# A nanobody against a Legionella anti-anti-sigma-B factor

An arginine projects from a helix of this Legionella protein, a putative anti-sigma-B factor antagonist, and the starting nanobody met it with an aspartate. The rest of the site included serines and another arginine along the helix, with a strand and loops nearby.

Target sequence: MTDFVFEPAERMTFATVDADRKRLSSFYRSAAQQGSITINLEKVQHCDSAGLALLIEAKRLARQFNRTCKITGMSRQLAALAEFCRVSNLLAND

Starting nanobody: DVQLQESGGGLVQAGGSLRLSCAASGSVSSLDGMGWWRQAPGKEREFVARISNTGRTNLADSVKGRFTISIDSAENTLALQMNRLKPEDTAVYYCFAFGYDDYWGQGTQVTVSS

Here is the predicted structure of the unmutated complex.
Amino acid sequence: MTDFVFEPAERMTFATVDADRKRLSSFYRSAAQQGSITINLEKVQHCDSAGLALLIEAKRLARQFNRTCKITGMSRQLAALAEFCRVSNLLAND
Amino acid sequence: DVQLQESGGGLVQAGGSLRLSCAASGSVSSLDGMGWWRQAPGKEREFVARISNTGRTNLADSVKGRFTISIDSAENTLALQMNRLKPEDTAVYYCFAFGYDDYWGQGTQVTVSS
């Protein structure tokens, strides 16, 4: 079984994140109970603290469903924001 | 809203093939992908296969190598080619679509006789 990949929208901000939250929920409900989850951030160009909260929620949902979850494609700017907000360890891959 | 219409189910002998189709209509631009789940009598729904709007596919281990999923984006028609069918594949097959919301078809019966 291959990796299940979720791609958020280009903007992950307070104004836009609700749409991606709905998409993320639907993504998890439609994924098999087996296999790994990847959150691919390559398309993300703008992110604020609401966007980081969504990524943390994605990690939490994966644990709830006993799935592995990794984040790929994180830009330097997004990594710096995560460090500034002190959530880098919550987004770390195992 | 998105409407899903399945077709192609039926009765087939073990070792045979069937091709399921699912036509999507309505606000299809809101979808991230489509796929198939199945439910045998007395069992919970089971993931079969899905394909994303970028072409990435996932198949359940029980059908890998026997089933192929594809989509005709011009007609928004999902297909599941099922080869080397086994009695264990007998189920109602549900088309689903995912994105902002979940959408499910009414199901089509596939019966594989021994």
């Amino acid at each position: 079984m291959t990796d299940f990949v979720f791609e958020p929208a280009e903007r992950m901000t307070f104004a836009t994140v609700d749409a991606d939250r709905k998409r993320l929920s639907s993504f998890y409900r439609s994924a098999a109970q087996q296999g790994s989850i990847t959150i691919n951030l390559e398309k993300v160009q703008h992110c604020d603290s609401a966007g980081l909260a969504l990524l943390i929620e994605a990690k939490r949902l994966a644990r709830q469903f006993n799935r592995t979850c990794k984040i790929t494609g994180m830009s330097r700017q997004l990594a710096a924001l995560a460090e500034f907000c002190r959530v880098s360890n919550l987004l770390a891959n195992d | 809203d998105v409407q899903l219409q399945e077709s192609g189910g039926g009765l087939v002998q073990a070792g045979g093939s069937l091709r399921l189709s699912c036509a999507a209509s309505g606000s299809v631009s809101s979808l991230d992908g489509m796929g198939w789940w199945r439910q045998a009598p007395g069992k919970e729904r089971e993931f079969v296969a899905r394909i994303s709007n970028t072409g990435r596919t996932n198949l359940a281990d029980s059908v890998k190598g026997r089933f192929t999923i594809s989509i005709d984006s011009a007609e928004n028609t999902l297909a599941l080619q099922m080869n080397r069918l086994k009695p264990e594949d007998t189920a109602v097959y549900y088309c689903f679509a995912f994105g902002y919301d979940d959408y499910w078809g009414q199901g089509t019966q596939v019966t594989v006789s021994s």

All structures and binding outcomes here were computed, and none was measured. Numbering runs sequentially along each chain, without an antibody scheme. Every substitution was in the nanobody, and each mutant was compared with the parent sequence, meaning the best design up to that point.

## The helix face and the neighbouring strand

The first mutant was Phe98Asp in CDR3, where the phenylalanine had rested against the target's Ser30. It was predicted to bind more tightly and became the parent sequence. The aspartate touched target Ser26 and Ser30 and hydrogen-bonded to the latter. The nanobody's Trp37 and Asp101 gained hydrogen bonds to these serines, while its Arg50 and Asp102 lost theirs. A polar side chain probably suited this hydroxyl-bearing surface better than a phenyl ring.

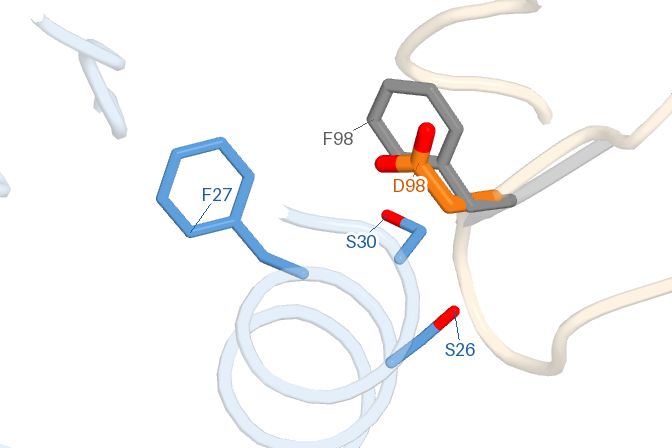
Phe98Asp beside target Ser26, Phe27 and Ser30, with the old side chain gray, the new one orange and target residues blue. Dashes in these pictures mark polar contacts in a single prediction; a bond that most other predictions lack is treated as absent in the text.

Asn58Ser shortened a CDR2 residue that hydrogen-bonded to the backbone of target Asp3 and lay against target Phe4. Predicted binding was weaker. Serine kept both interactions, and the nanobody's Lys64 added a hydrogen bond to the backbone of target Met1, so the contacts did not explain the decline.

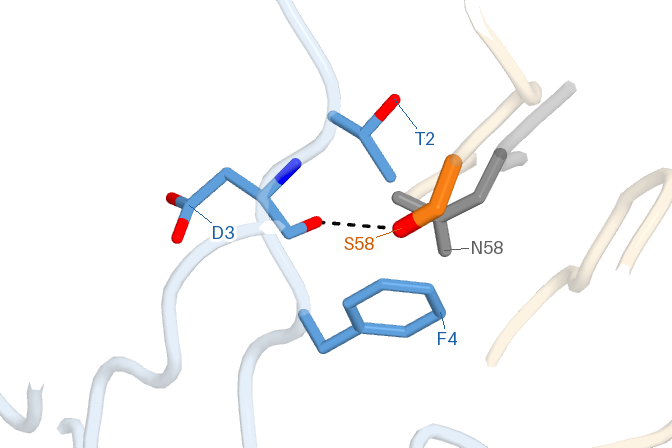
Asn58Ser with target Thr2, Asp3 and Phe4.

In CDR1, Asp32Leu replaced the salt-bridge partner of the target's Arg23. The mutant was far less likely to bind, by the model, and could not be placed reliably on the target. Leucine is close to aspartate in size but cannot pair with a guanidinium group, so the missing charge was the likely cause.

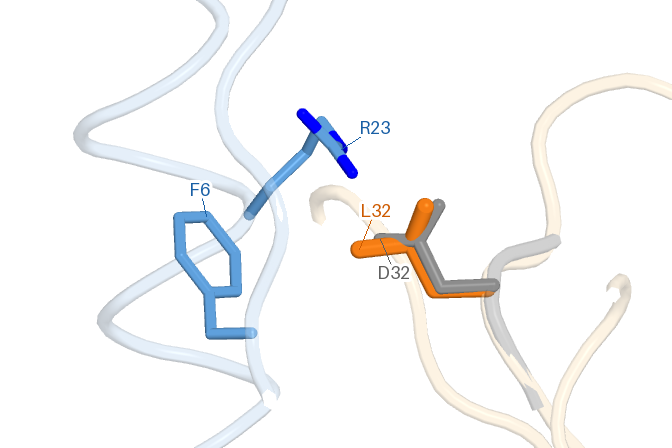
Asp32Leu superimposed on the parent complex, near target Phe6 and Arg23.

Asp101Leu changed a CDR3 residue whose backbone hydrogen-bonded to target Ser26. The modelled interaction got weaker. Leucine only grazed that serine, and the backbone bond disappeared, although the nanobody's Asp102 regained its own bond there. The aspartate may have helped hold the loop in a suitable shape.

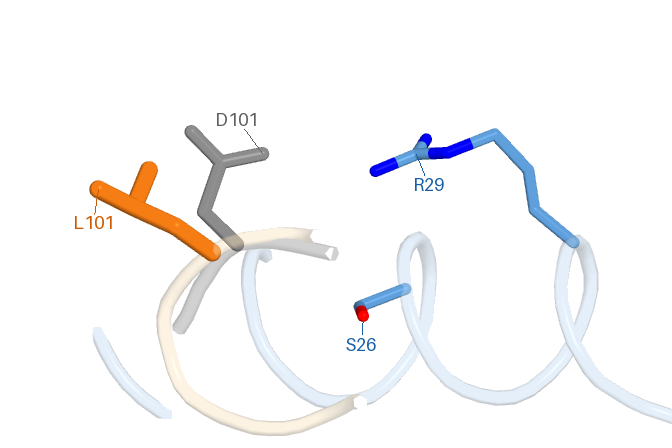
Asp101Leu near target Ser26 and Arg29.

## The target's Arg23 and phenylalanines

Asp32Ser was combined with Arg50Tyr, altering both the partner of target Arg23 and a CDR2 arginine that lay against target Phe4 and Phe27. The pair was predicted to impair binding severely, and no dependable complex emerged. Either substitution could have been responsible.

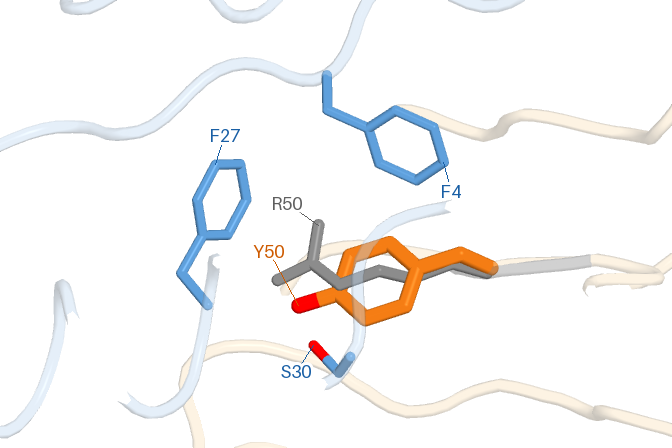
Arg50Tyr overlaid on the parent complex, with target Phe4, Phe27 and Ser30.

Arg50Ile, made alone, put a branched hydrocarbon in place of the arginine touching those phenylalanines. Predicted binding was much weaker, with the docking left uncertain. Arginine has a long reach and a flat, charged tip that interacts well with aromatic rings, and hydrophobicity alone apparently could not replace that combination.

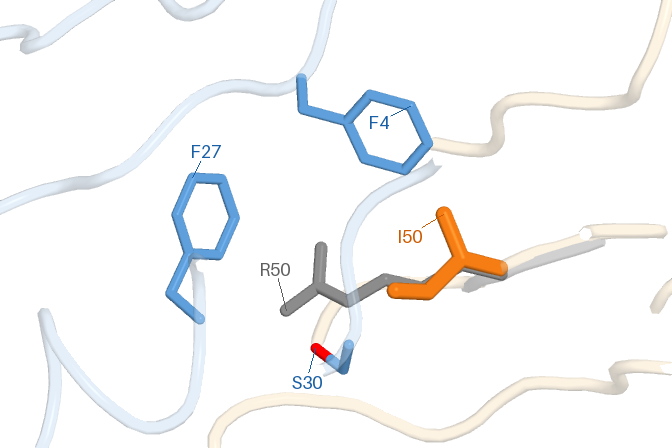
Arg50Ile superimposed on the parent complex, beside target Phe4, Phe27 and Ser30.

Asp32Ser was then tested by itself, leaving a small hydroxyl in place of the carboxylate facing target Arg23. This mutant was predicted to bind far more weakly and had no trustworthy placement. A polar residue and a greasy one had now fared alike, which pointed to a need for negative charge. This substitution was also enough to account for the earlier double mutant, leaving the effect of Arg50Tyr unknown.

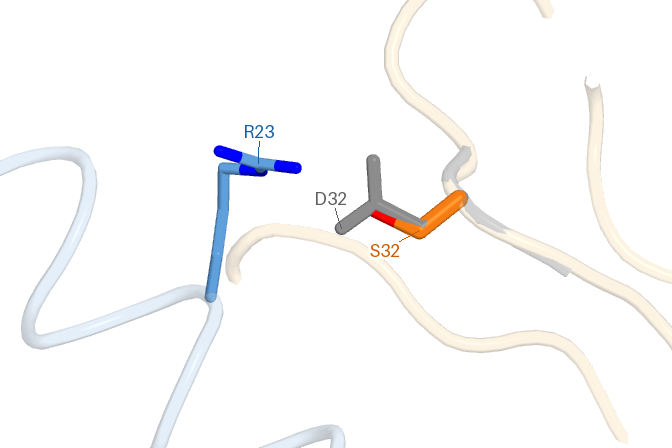
Asp32Ser overlaid on the parent complex, opposite target Arg23.

## CDR2 and CDR3 around the site

Asn58Arg came with Asp102Val. The asparagine had contacted target Asp3 and Phe4, and the CDR3 aspartate had formed a salt bridge with target Arg29. Together they were predicted to impair binding. Arg58 stayed against target Phe4 but bonded to the backbone of target Thr2, while Val102 touched target Ser26, Arg29 and Ser30. The salt bridge was gone, and the nanobody's Trp37, Asp98 and Asp101 lost helix contacts. The binder may have sat less snugly, though neither substitution could be blamed individually.

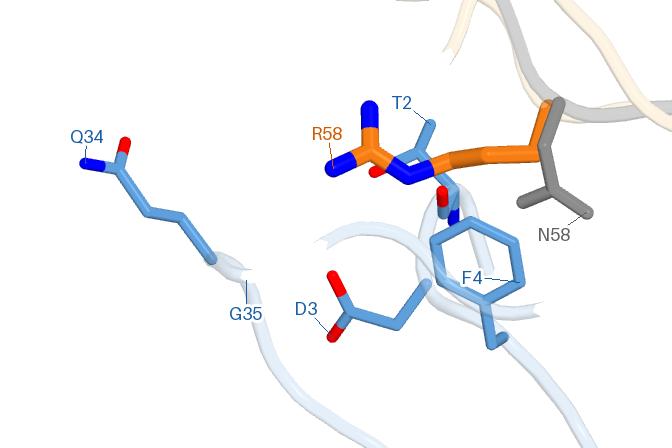
Asn58Arg among target Thr2, Asp3, Phe4, Gln34 and Gly35.

The next mutant joined Asp32Lys, at the salt bridge to target Arg23, with Gly99Asn, at a CDR3 residue whose backbone hydrogen-bonded to target Ser26. The modelled interaction got much weaker, and no convincing arrangement was found. Lysine would face a like charge, which could have been sufficient and obscured any effect of the asparagine.

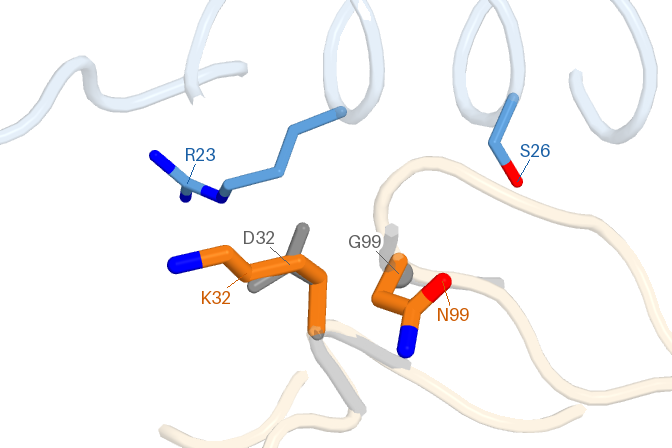
Gly99Asn and Asp32Lys superimposed on the parent complex, with target Arg23 and Ser26.

Leu59Phe enlarged a CDR2 residue that only brushed target Thr2. Predicted binding was essentially unchanged, so the parent sequence was kept. The ring made no lasting contact with the target, suggesting that this position lay outside the working interface.

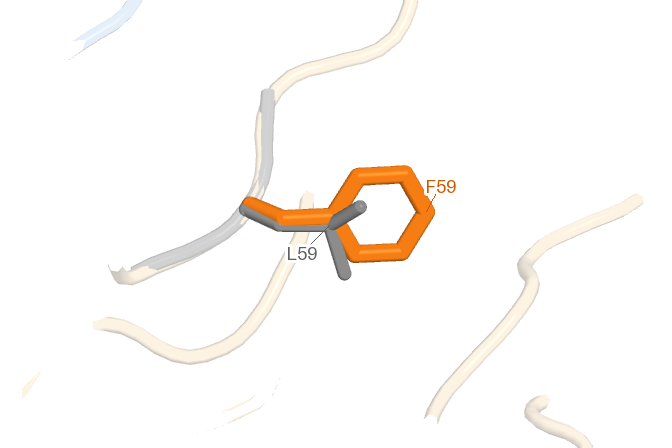
Leu59Phe, with no target residue near enough to show.

Thr54Gly and Gly99Asp were made together. The CDR2 threonine had no consistent target contact, while the glycine supplied its backbone bond to target Ser26. This mutant was far less likely to bind, by the model, and its position was unresolved. A side chain at 99 might have crowded the helix, but a new glycine could also have loosened CDR2.

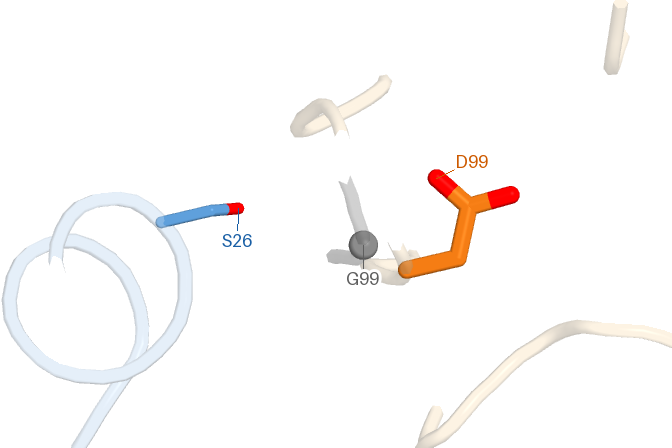
Gly99Asp next to target Ser26.

Gly99Trp placed the largest side chain at that same backbone contact with target Ser26. Predicted binding became much weaker, with no reliable complex. All the replacements at 99 were consistent with a need for glycine's small size or backbone freedom, although only tryptophan was tested alone.

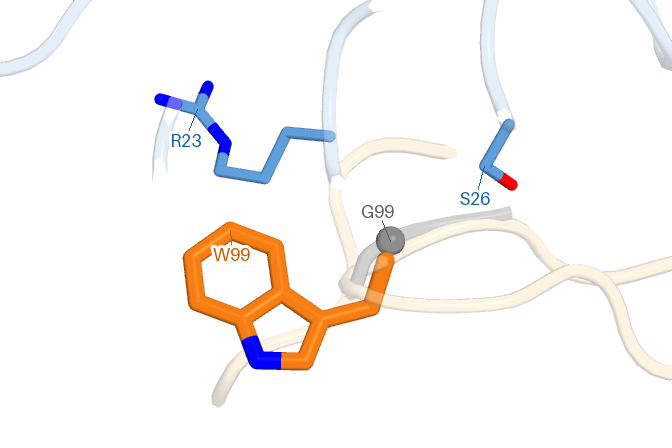
Gly99Trp near target Arg23 and Ser26.

## The edges of the site and the framework side of CDR3

Arg56Tyr changed a CDR2 residue resting on target Val5, and the accompanying Asp102Leu removed the salt bridge to target Arg29. The mutant was predicted to bind more tightly, and both substitutions entered the parent sequence. Tyr56 remained against target Val5 and Leu102 lay along target Arg29. The nanobody's Thr54 gained a hydrogen bond to target Glu7, while its Asp98 lost the one to target Ser30. Tyrosine may have covered the valine better, and leucine can nestle against an arginine's hydrocarbon stem. Their contributions were not separated, but this salt bridge was evidently dispensable in this combination.

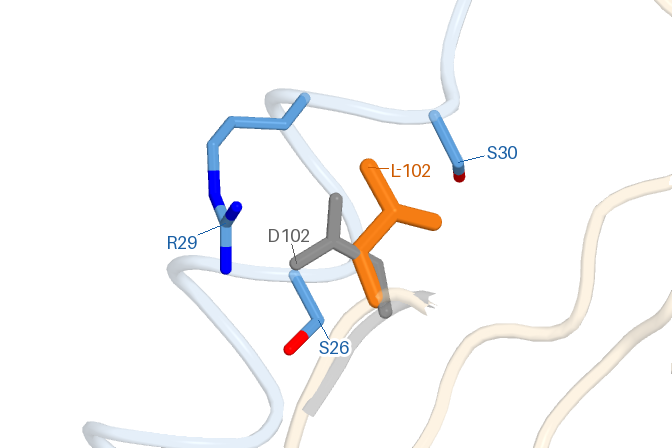
Asp102Leu alongside target Ser26, Arg29 and Ser30.

Arg50Tyr returned with Phe96Gln, changing the arginine against target Phe4 and Phe27 and a phenylalanine at the base of CDR3 that touched target Ser30. The combination was predicted to impair binding greatly and yielded no credible docking. Tyrosine may not have replaced arginine's reach and charge, or glutamine may have given too little support; the pair could not distinguish these explanations.

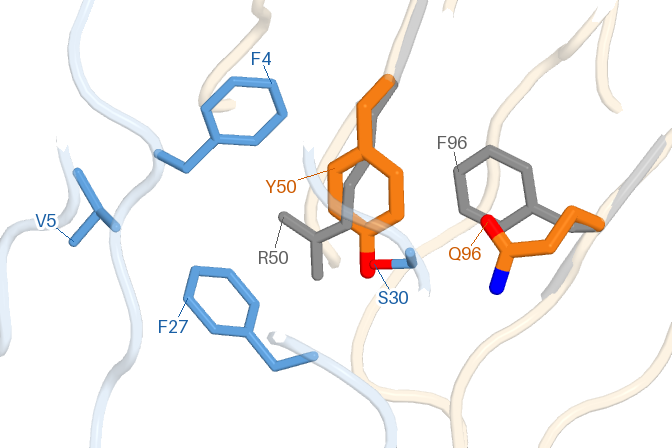
Arg50Tyr and Phe96Gln overlaid on the parent complex, with target Phe4, Val5, Phe27 and Ser30.

Leu59Met, at a residue now skimming target Met1, was paired with Leu102Pro, at the leucine against target Arg29. The modelled interaction got far weaker, and the binding geometry was uncertain. Position 59 had tolerated phenylalanine, so proline was the likelier cause, perhaps by constraining the CDR3 backbone. It was never tested alone.

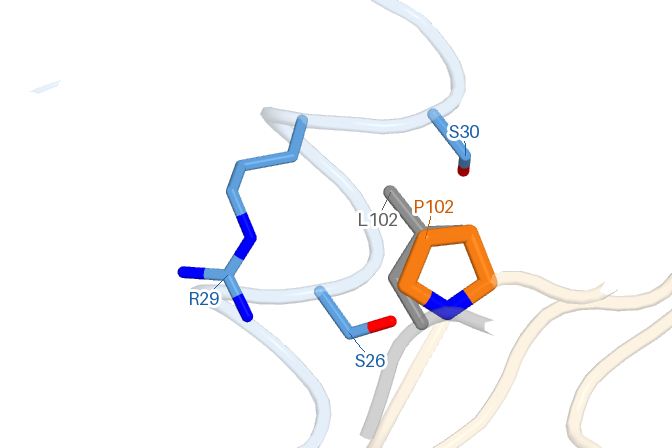
Leu102Pro near target Ser26, Arg29 and Ser30.

## CDR1 and CDR3 along the helix

Tyr100Ser removed a CDR3 ring that leaned on target Ala19 and Arg23. The mutant was predicted to bind about as well as the parent sequence and was not adopted. Serine made only glancing contact with target Lys22, Arg23 and Ser26, so the ring's packing seemed to contribute little.

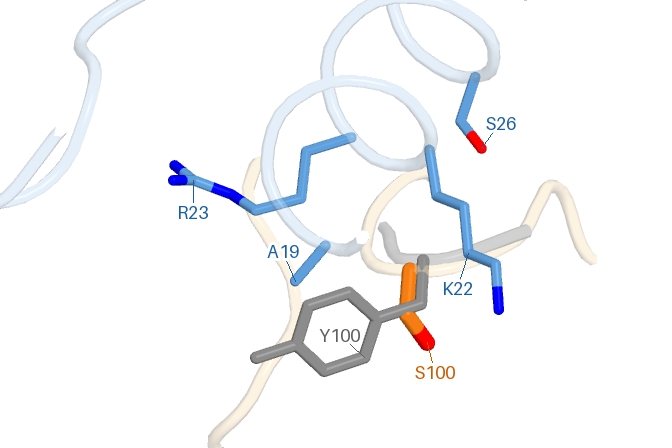
Tyr100Ser with target Ala19, Lys22, Arg23 and Ser26.

Val28Ile added a carbon to a CDR1 residue with no persistent target contact. Predicted binding stayed about the same, and valine was retained. Isoleucine did not engage the target either, which probably explained the indifference.

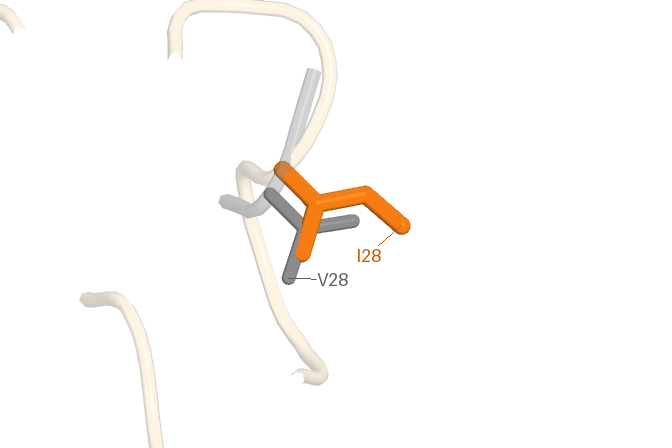
Val28Ile, with no target residue close enough to appear.

Phe96Arg put a positive charge in place of the ring against target Ser30. It was predicted to bind much more weakly, and the model could not settle on a complex. Both mutants that made this position polar had fared poorly, suggesting that the ring supported the interface or the base of CDR3. Repulsion from target Arg29 might have added to the cost here.

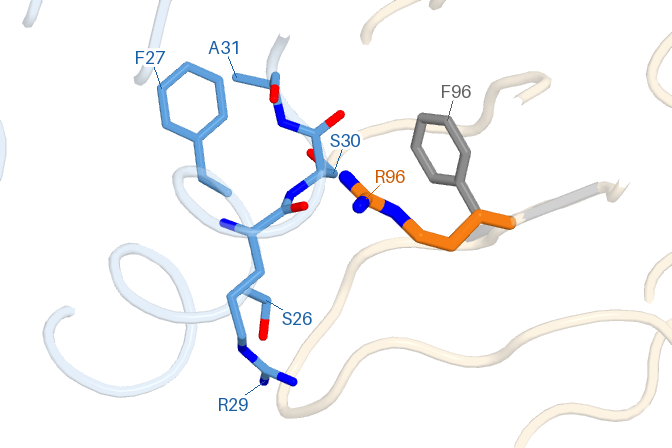
Phe96Arg superimposed on the parent complex, near target Ser26, Phe27, Arg29, Ser30 and Ala31.

Asp98Gln lengthened and neutralized a residue that still touched target Ser26 and Ser30 but no longer hydrogen-bonded to the latter. Predicted binding was stronger, and the substitution was kept. Glutamine hydrogen-bonded to target Ser26 and the backbone of target Arg23, and lay against target Ser26, Phe27 and Ser30. The nanobody's Asp32 added packing against target Arg23, and its Tyr56 gained a hydrogen bond to target Asn40. Glutamine probably combined the polarity that phenylalanine lacked with more reach than aspartate, plus the ability to donate a hydrogen bond to a backbone carbonyl.

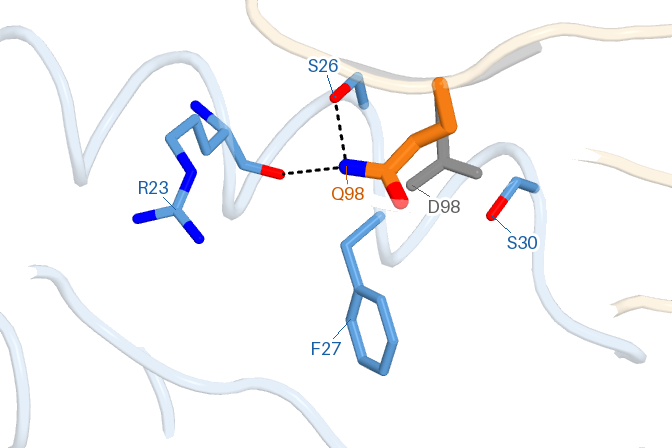
Asp98Gln among target Arg23, Ser26, Phe27 and Ser30.

## The whole interface

That last mutant was the best design overall, differing from the start by Arg56Tyr, Phe98Gln and Asp102Leu. It was predicted to bind far more tightly than the starting nanobody, and its interface was modelled with confidence.

Final nanobody: DVQLQESGGGLVQAGGSLRLSCAASGSVSSLDGMGWWRQAPGKEREFVARISNTGYTNLADSVKGRFTISIDSAENTLALQMNRLKPEDTAVYYCFAQGYDLYWGQGTQVTVSS

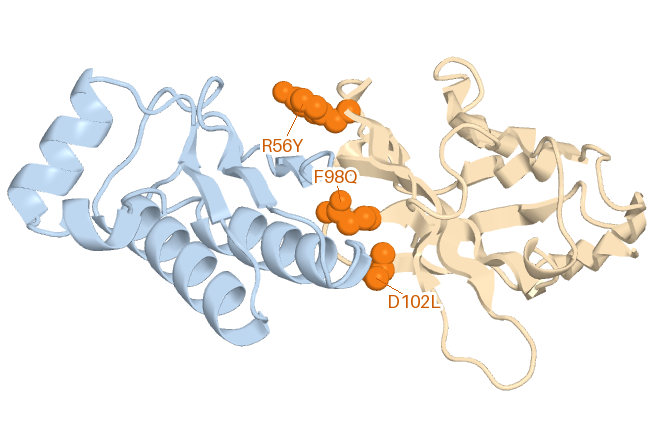
The final complex, with the target pale blue, the nanobody pale orange and the side chains that differ from the start as orange spheres.

Against the target's helix, the predictions favored a negative charge at nanobody position 32 to meet target Arg23, and a long, neutral hydrogen-bonding side chain at 98 beside target Ser26, Phe27 and Ser30. They also favored keeping glycine at 99, phenylalanine at 96 and aspartate at 101, which formed a salt bridge with target Arg29 in the final model.

Toward the strand, they favored arginine at nanobody position 50 against target Phe4 and Phe27, and asparagine at 58 along the target's N-terminal backbone. Tyrosine at 56, over target Val5, and leucine at 102, against target Arg29, were supported only as a pair. Nanobody positions 28, 59 and 100 each tolerated a substitution without predicted benefit.

The changes to avoid, by these predictions, were removing the charge at nanobody position 32, putting a short hydrophobic residue at 50, adding bulk at 99, introducing arginine at 96 and, less certainly, placing proline at 102.